Mutations in a minibinder against the UPF0235 protein Mal15_14770

The binder covers a patch of β-strands and adjoining loops on Mal15_14770, a UPF0235 protein from Planctomycetota. This surface mixes small nonpolar side chains and accessible backbone with polar and charged groups. All structures and binding outcomes described here are computed predictions, not measurements.

Target sequence: MNERWDCKQVDAQTIRFRVRVTPKAKQATVGGTHDGALKVAVTEAPENGKANQAVVKAIAKQLSISRSSVAIVSGQTSRVKSVEVHGVSADQATERLGV

Starting binder, 94 residues: SLREELERLLEEVKKIVKKIAKEKDEKKREELREQIVEIMREAVRRALAVGGEEARQLMSLFFFLVRRAASQANVISERMREKMDEVVEAFFSQ

Computed backbone of the complex, before any changes:
């Protein structure tokens, strides 16, 4: 179960996957899965979009891409969010995110 | 160039996104959402006129940036998402 994640190829250059977010964590982390969603912990509080900005930053860092290439496309106020990444293949993302 | 045209269309989208965020009349909000979808259709028409792999790559980026702008502002309705997905799928199925 932890070795599987729900990642969809939207087109040749864009992938979409779910993330499960833990705000107010002691340390920011990316890795592991829960019910097919990538686990992401951030230190920021959920208010005013701060946790969302931190999620984008953490994913971009792990993938070694610009934050502008990562977007939360749904679930902005939910613990489980849908994220899109442009410019990284599903295989590359699986490898770099350790899923 | 196609890239310059898509950049201009993206700026139009961003302006409309800001208008939706300020608009309280739900009928006007939905009309503005439809304008965004129509801009995506116009981008498709321009990209098809150019053709080729570079145009497909530019359109993938363009569609992503439109979705990002609208999502960051939280202005996407379910109907708008369905229409945007249809435009994207139709373009890349060709």
């Amino acid at each position: 179960m932890n070795e599987r994640w729900d990642c969809k190829q939207v087109d040749a250059q864009t992938i979409r996957f779910r993330v499960r977010v833990t705000p107010k964590a002691k340390q920011a982390t990316v890795g592991g899965t829960h019910d097919g969603a990538l686990k992401v912990a951030v230190t920021e509080a959920p208010e005013n979009g701060k946790a969302n900005q931190a999620v984008v930053k953490a994913i971009a860092k792990q993938l070694s891409i610009s934050r502008s290439s990562v977007a939360i496309v749904s679930g902005q106020t939910s613990r489980v969010k849908s994220v899109e990444v442009h410019g990284v293949s599903a295989d590359q993302a699986t490898e770099r995110l350790g899923v | 160039s196609l890239r310059e045209e898509l950049e201009r269309l993206l700026e139009e989208v961003k302006k409309i996104v800001k208008k939706i965020a300020k608009e309280k009349d739900e009928k006007k909000r939905e009309e503005l959402r439809e304008q965004i979808v129509e801009i995506m259709r116009e981008a498709v028409r321009r990209a098809l006129a150019v053709g080729g792999e570079e145009a497909r790559q530019l359109m993938s980026l363009f569609f992503f940036l439109v979705r990002r702008a609208a999502s960051q502002a939280n202005v996407i309705s379910e109907r708008m998402r369905e229409k945007m997905d249809e435009v994207v799928e139709a373009f890349f199925s060709q």

In the starting design, binder helix 3 supplies most of the interface through Q57, S60, L61, F64, R67, R68 and S71, and helix 4 adds R81 and F92. Each round makes one mutation in the incumbent, the best design so far, and is judged against it.

1. R68→S, in helix 3, is predicted to be harmless, ranking about level with the starting design. The arginine packs against target S68 and A71 and hydrogen-bonds to the backbone of target S68, whereas the new serine only grazes A71. The arginine's contacts therefore appear dispensable. The starting design remains the incumbent.

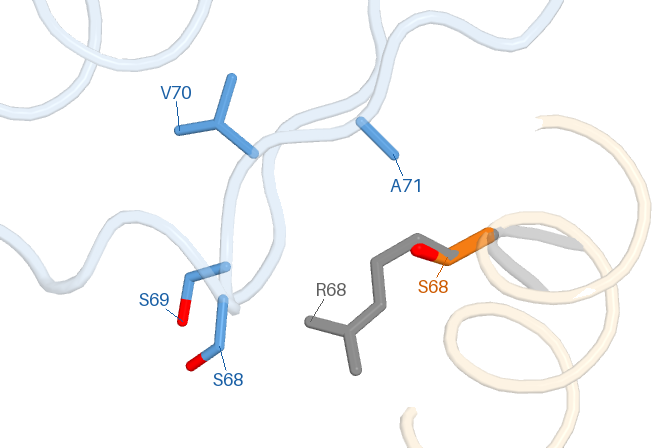
Binder R68→S, with the old side chain in gray, the new one in orange, and target S68, S69, V70 and A71 in blue. Only one of the repeated predictions is pictured each time, with dashes for its possible hydrogen bonds; the discussion ignores those that don't recur across predictions.

2. At the same position, R68→W is predicted to be harmful and is not kept. Tryptophan retains the arginine's contacts and adds a hydrogen bond to the backbone of target V70, while binder F64 gains contact with target V85. However, binder S71 loses its hydrogen bond to the backbone of target V73. The bulky ring may fit only at the expense of the next helical turn.

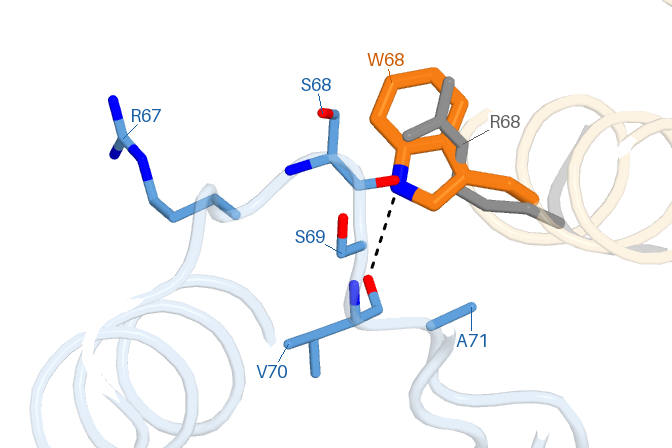
Binder R68→W beside target S68, V70 and A71.

3. L61→T, in helix 3, is predicted to be neutral, and the incumbent stands. Leucine rests against target H86 and bonds to it through the main chain; threonine loses the packing but still makes a hydrogen bond. Binder S60 exchanges its bond to target T14 for one to Q13, and binder R81 releases the backbone of target V73. These rearrangements seem to cost little overall.

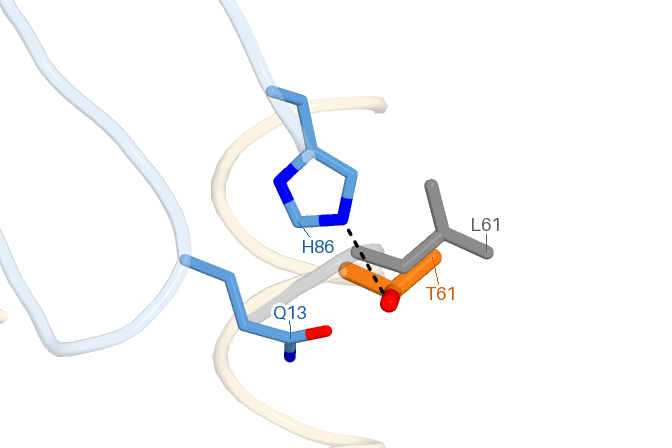
Binder L61→T with target Q13 and H86.

4. The helix 3 mutation Q57→E is predicted to be harmful and is dropped. Glutamine lies against target Q13 and forms a main-chain hydrogen bond to it. With glutamate, the binder docks differently, and the residue instead packs against and bonds to target N52. A negative charge may be unwelcome at the original site, near acidic target D11.

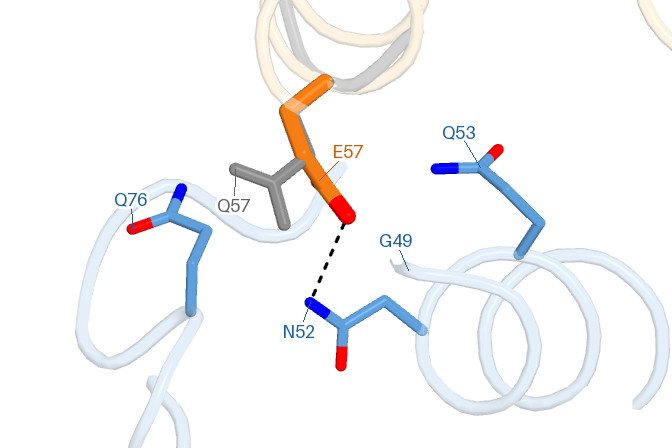
Binder Q57→E with target G49, N52, Q53 and Q76, the old binder superposed on the new pose.

5. R67→L, also in helix 3, is predicted to be very harmful. Arginine packs against target E84 and forms a salt bridge with it, despite the nearby positive charge of target R16. Leucine cannot pair with a carboxylate, and it meets target S69 and H86 in an altered binding arrangement. The salt bridge plausibly outweighs the repulsion, and arginine stays.

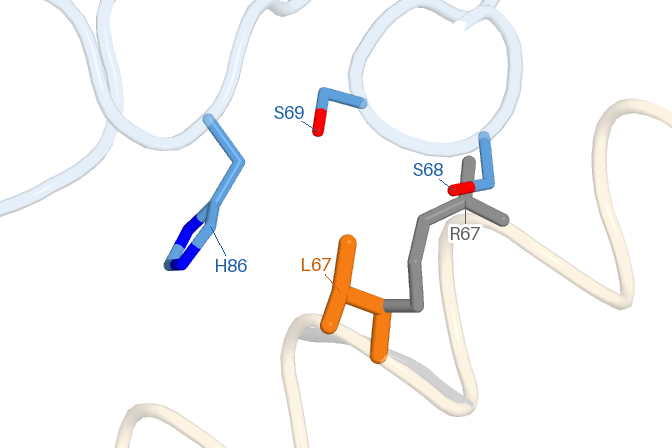
Binder R67→L with target S68, S69 and H86, the old binder superposed on the new pose.

6. S60→N, in helix 3, is predicted to be strongly harmful and is discarded. Serine sits against target Q13 and hydrogen-bonds to target D11, T14 and H86. In the variant the binder shifts, and asparagine bonds to the backbone of target R67. The longer amide probably cannot fit where a small hydroxyl reaches these polar partners.

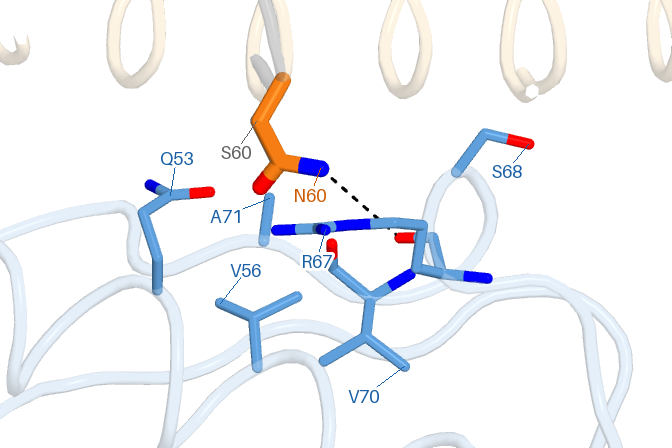
Binder S60→N with target Q53, V56, R67 and S68, the old binder superposed on the new pose.

7. For F64→L, the prediction is again very harmful. The phenylalanine lies midway along the contact face of helix 3, touching target S69, V70, A71, E84 and H86. With leucine, the binder cannot be placed reliably on the target. A broad aromatic ring seems to span these residues in a way the smaller branched side chain cannot, and F64 is retained.

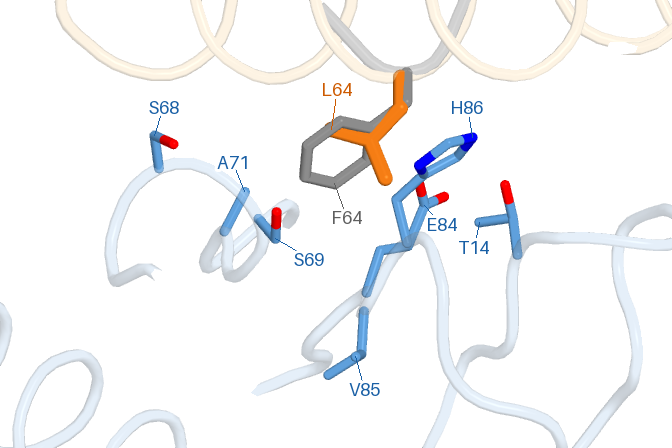
Binder F64→L with target S69, A71, E84 and H86, the variant superposed on the earlier design's pose.

8. V88→H, in helix 4, is predicted to be helpful. Valine makes no consistent contact with the target, while histidine reaches target V10 and hydrogen-bonds to target D11. A longer side chain able to donate to a carboxylate likely gives helix 4 a better hold on this strand. The H88 variant becomes the incumbent.

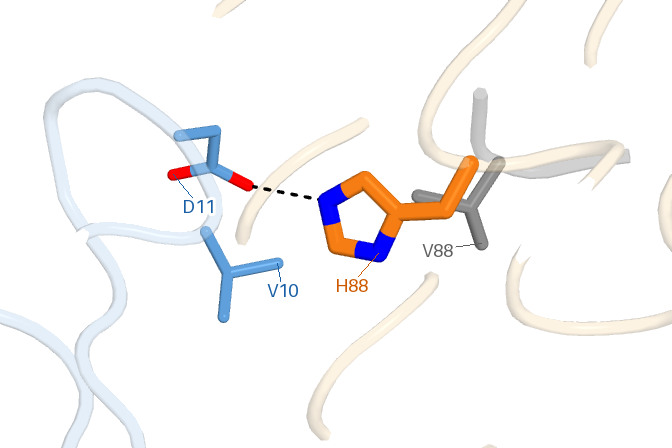
Binder V88→H beside target V10 and D11.

9. Back in helix 3, S60→Y is predicted to be severely harmful and is not adopted. Serine's hydrogen bonds around target D11 and T14 give way to a complex with no dependable arrangement. Tyrosine also has a hydroxyl, but carries it at the end of a large ring. Together with the asparagine result, this suggests a site with room for only a small residue.

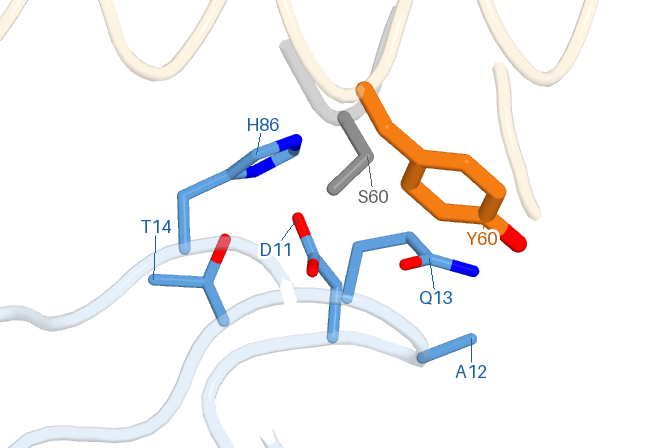
Binder S60→Y with target D11, Q13, T14 and H86.

10. F92→L, near the end of helix 4, is predicted to be helpful. Both side chains pack against target D11, and binder H88 loses its contact with target V10, so the contacts do not explain the gain. A smaller residue may simply sit more easily one turn from the histidine. The incumbent now carries H88 and L92.

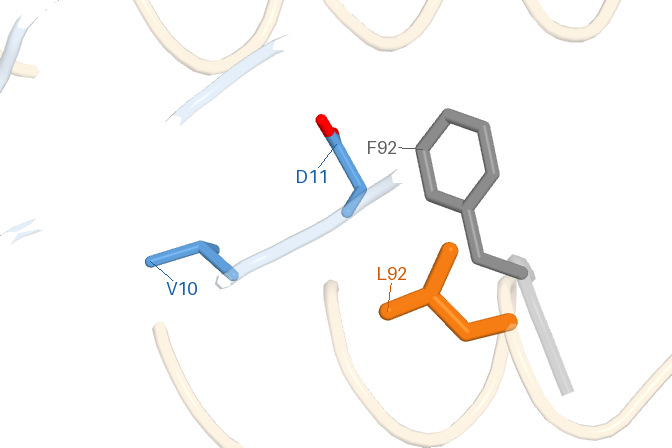
Binder F92→L beside target V10 and D11.

11. R67→Y, in helix 3, is predicted to be highly harmful and is set aside. The salt bridge to target E84 disappears, and tyrosine only brushes target R16, V73 and E84. As with leucine, removing the like charge near R16 apparently does not compensate for losing the ion pair.

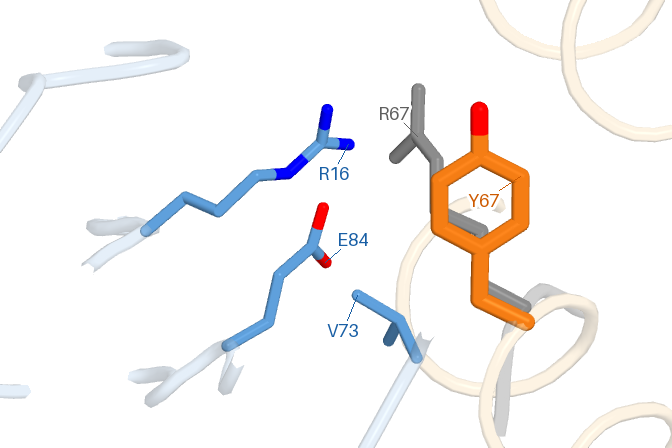
Binder R67→Y with target R16, V73 and E84.

12. In the loop after helix 3, N74→Q is predicted to be harmless, with no clear benefit. Asparagine makes only marginal contact with target Q76, whereas the longer glutamine packs against it, and binder R67 gains packing against target E84. The added contacts seem to matter little, and the incumbent keeps N74.

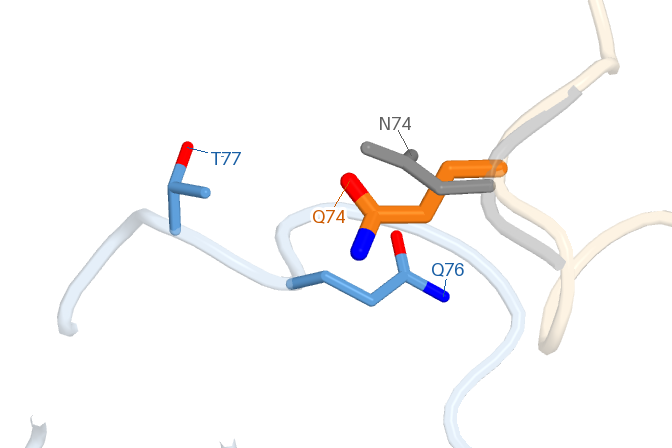
Binder N74→Q beside target Q76 and T77.

13. S71→G, late in helix 3, is predicted to be helpful. In the incumbent, serine only skims target I72, V73 and Q76, without the hydrogen bonds it makes in the starting design. Glycine forms a main-chain hydrogen bond to target Q76, and binder N74 settles against the same residue. Removing the side chain may let the backbone approach the target loop more closely. G71 joins H88 and L92 in the incumbent.

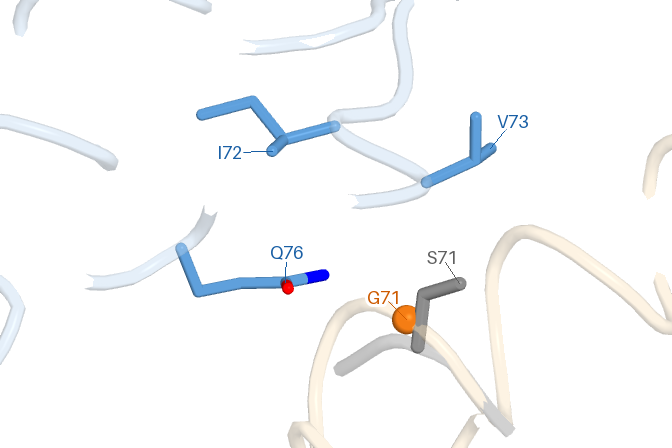
Binder S71→G with target I72, V73 and Q76.

14. The helix 3 mutation R67→Q is predicted to be very harmful, so arginine remains. Glutamine is polar but uncharged and cannot reproduce the salt bridge to target E84; the variant has no well-defined placement on the target. The leucine, tyrosine and glutamine results together point to a need for arginine's charge, its reach, or both.

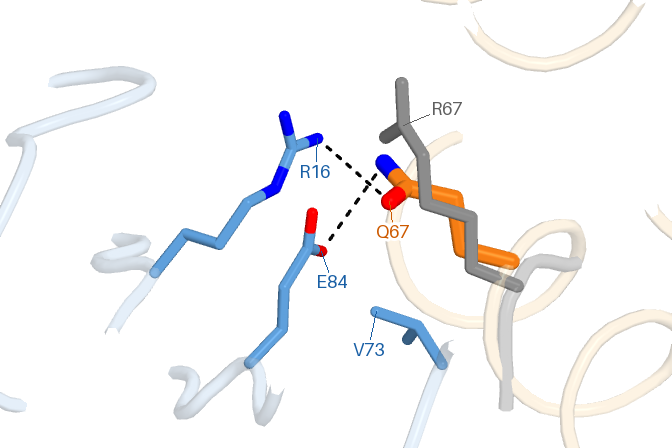
Binder R67→Q with target R16, V73 and E84.

15. In helix 4, H88→Y is predicted to be strongly harmful. Tyrosine preserves the hydrogen bond to target D11 and adds packing against target V10 and D11. Binder S60 gains a bond to target H86 and binder R67 packs against target E84, while binder Q57 loses its packing against target Q13. These contacts do not account for so large a decline, although the bigger ring may strain the fit. Histidine is kept.

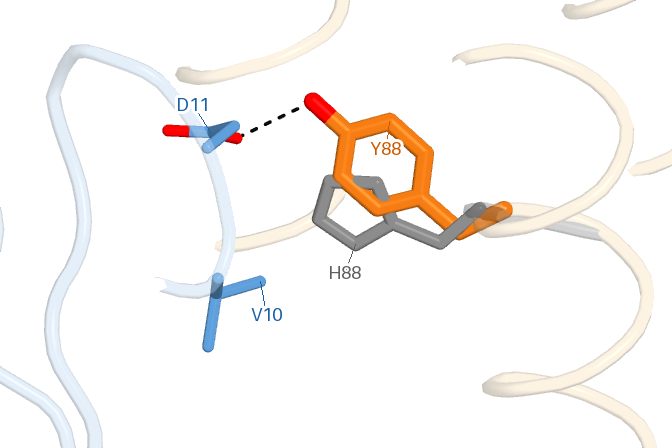
Binder H88→Y beside target V10 and D11.

16. I76→V, in the loop between helices 3 and 4, is predicted to be neutral. Either residue makes only glancing contact with target V73, and binder R67 gains packing against that valine. Losing one carbon at this peripheral position appears inconsequential, and the incumbent is unchanged.

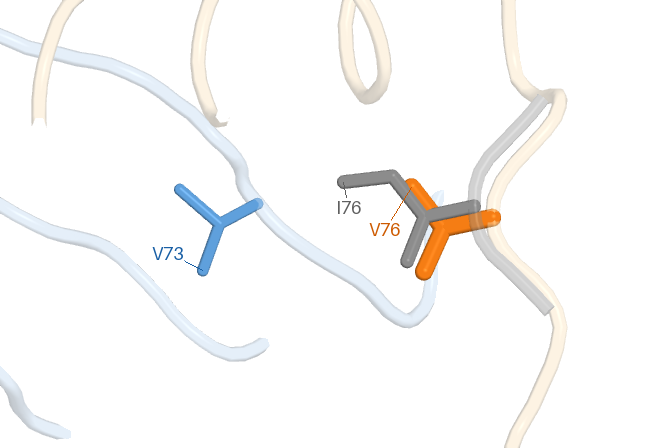
Binder I76→V beside target V73.

The best design overall carries S71→G, V88→H and F92→L. It is predicted to be far better than the starting design, and its interface is modelled with confidence. It also shows salt bridges from binder D85 to target R16 and from binder E89 to target K8, whose contributions no round tests.

Final binder sequence: SLREELERLLEEVKKIVKKIAKEKDEKKREELREQIVEIMREAVRRALAVGGEEARQLMSLFFFLVRRAAGQANVISERMREKMDEVHEAFLSQ

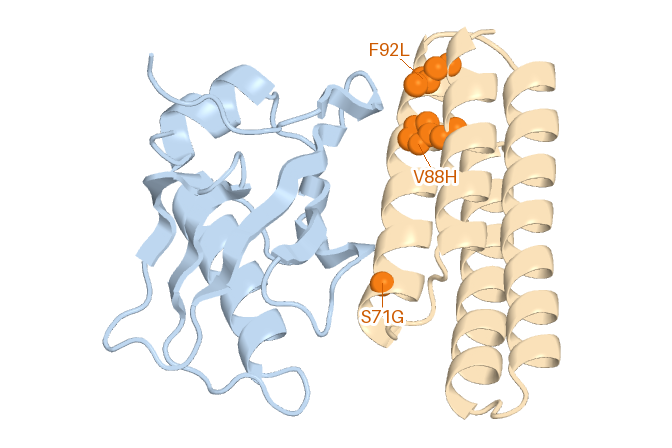
The whole final complex, with the target in pale blue, the binder in pale orange, and the side chains that differ from the start as orange spheres.

The predictions favor an interface built on binder positions 60, 64 and 67 of helix 3: a small hydroxyl at 60 for target D11 and T14, a phenylalanine ring at 64 across target S69 to A71 and E84 to H86, and arginine at 67 to pair with target E84. Around this core, they favor glutamine over glutamate at binder position 57, glycine at 71 beside target Q76, and histidine at 88 and leucine at 92 against target D11. Binder positions 61, 68, 74 and 76 tolerate threonine, serine, glutamine and valine, respectively. The predictions argue against larger residues at 60, leucine at 64, uncharged residues at 67, tryptophan at 68 and tyrosine at 88, even where the extra bulk adds contacts.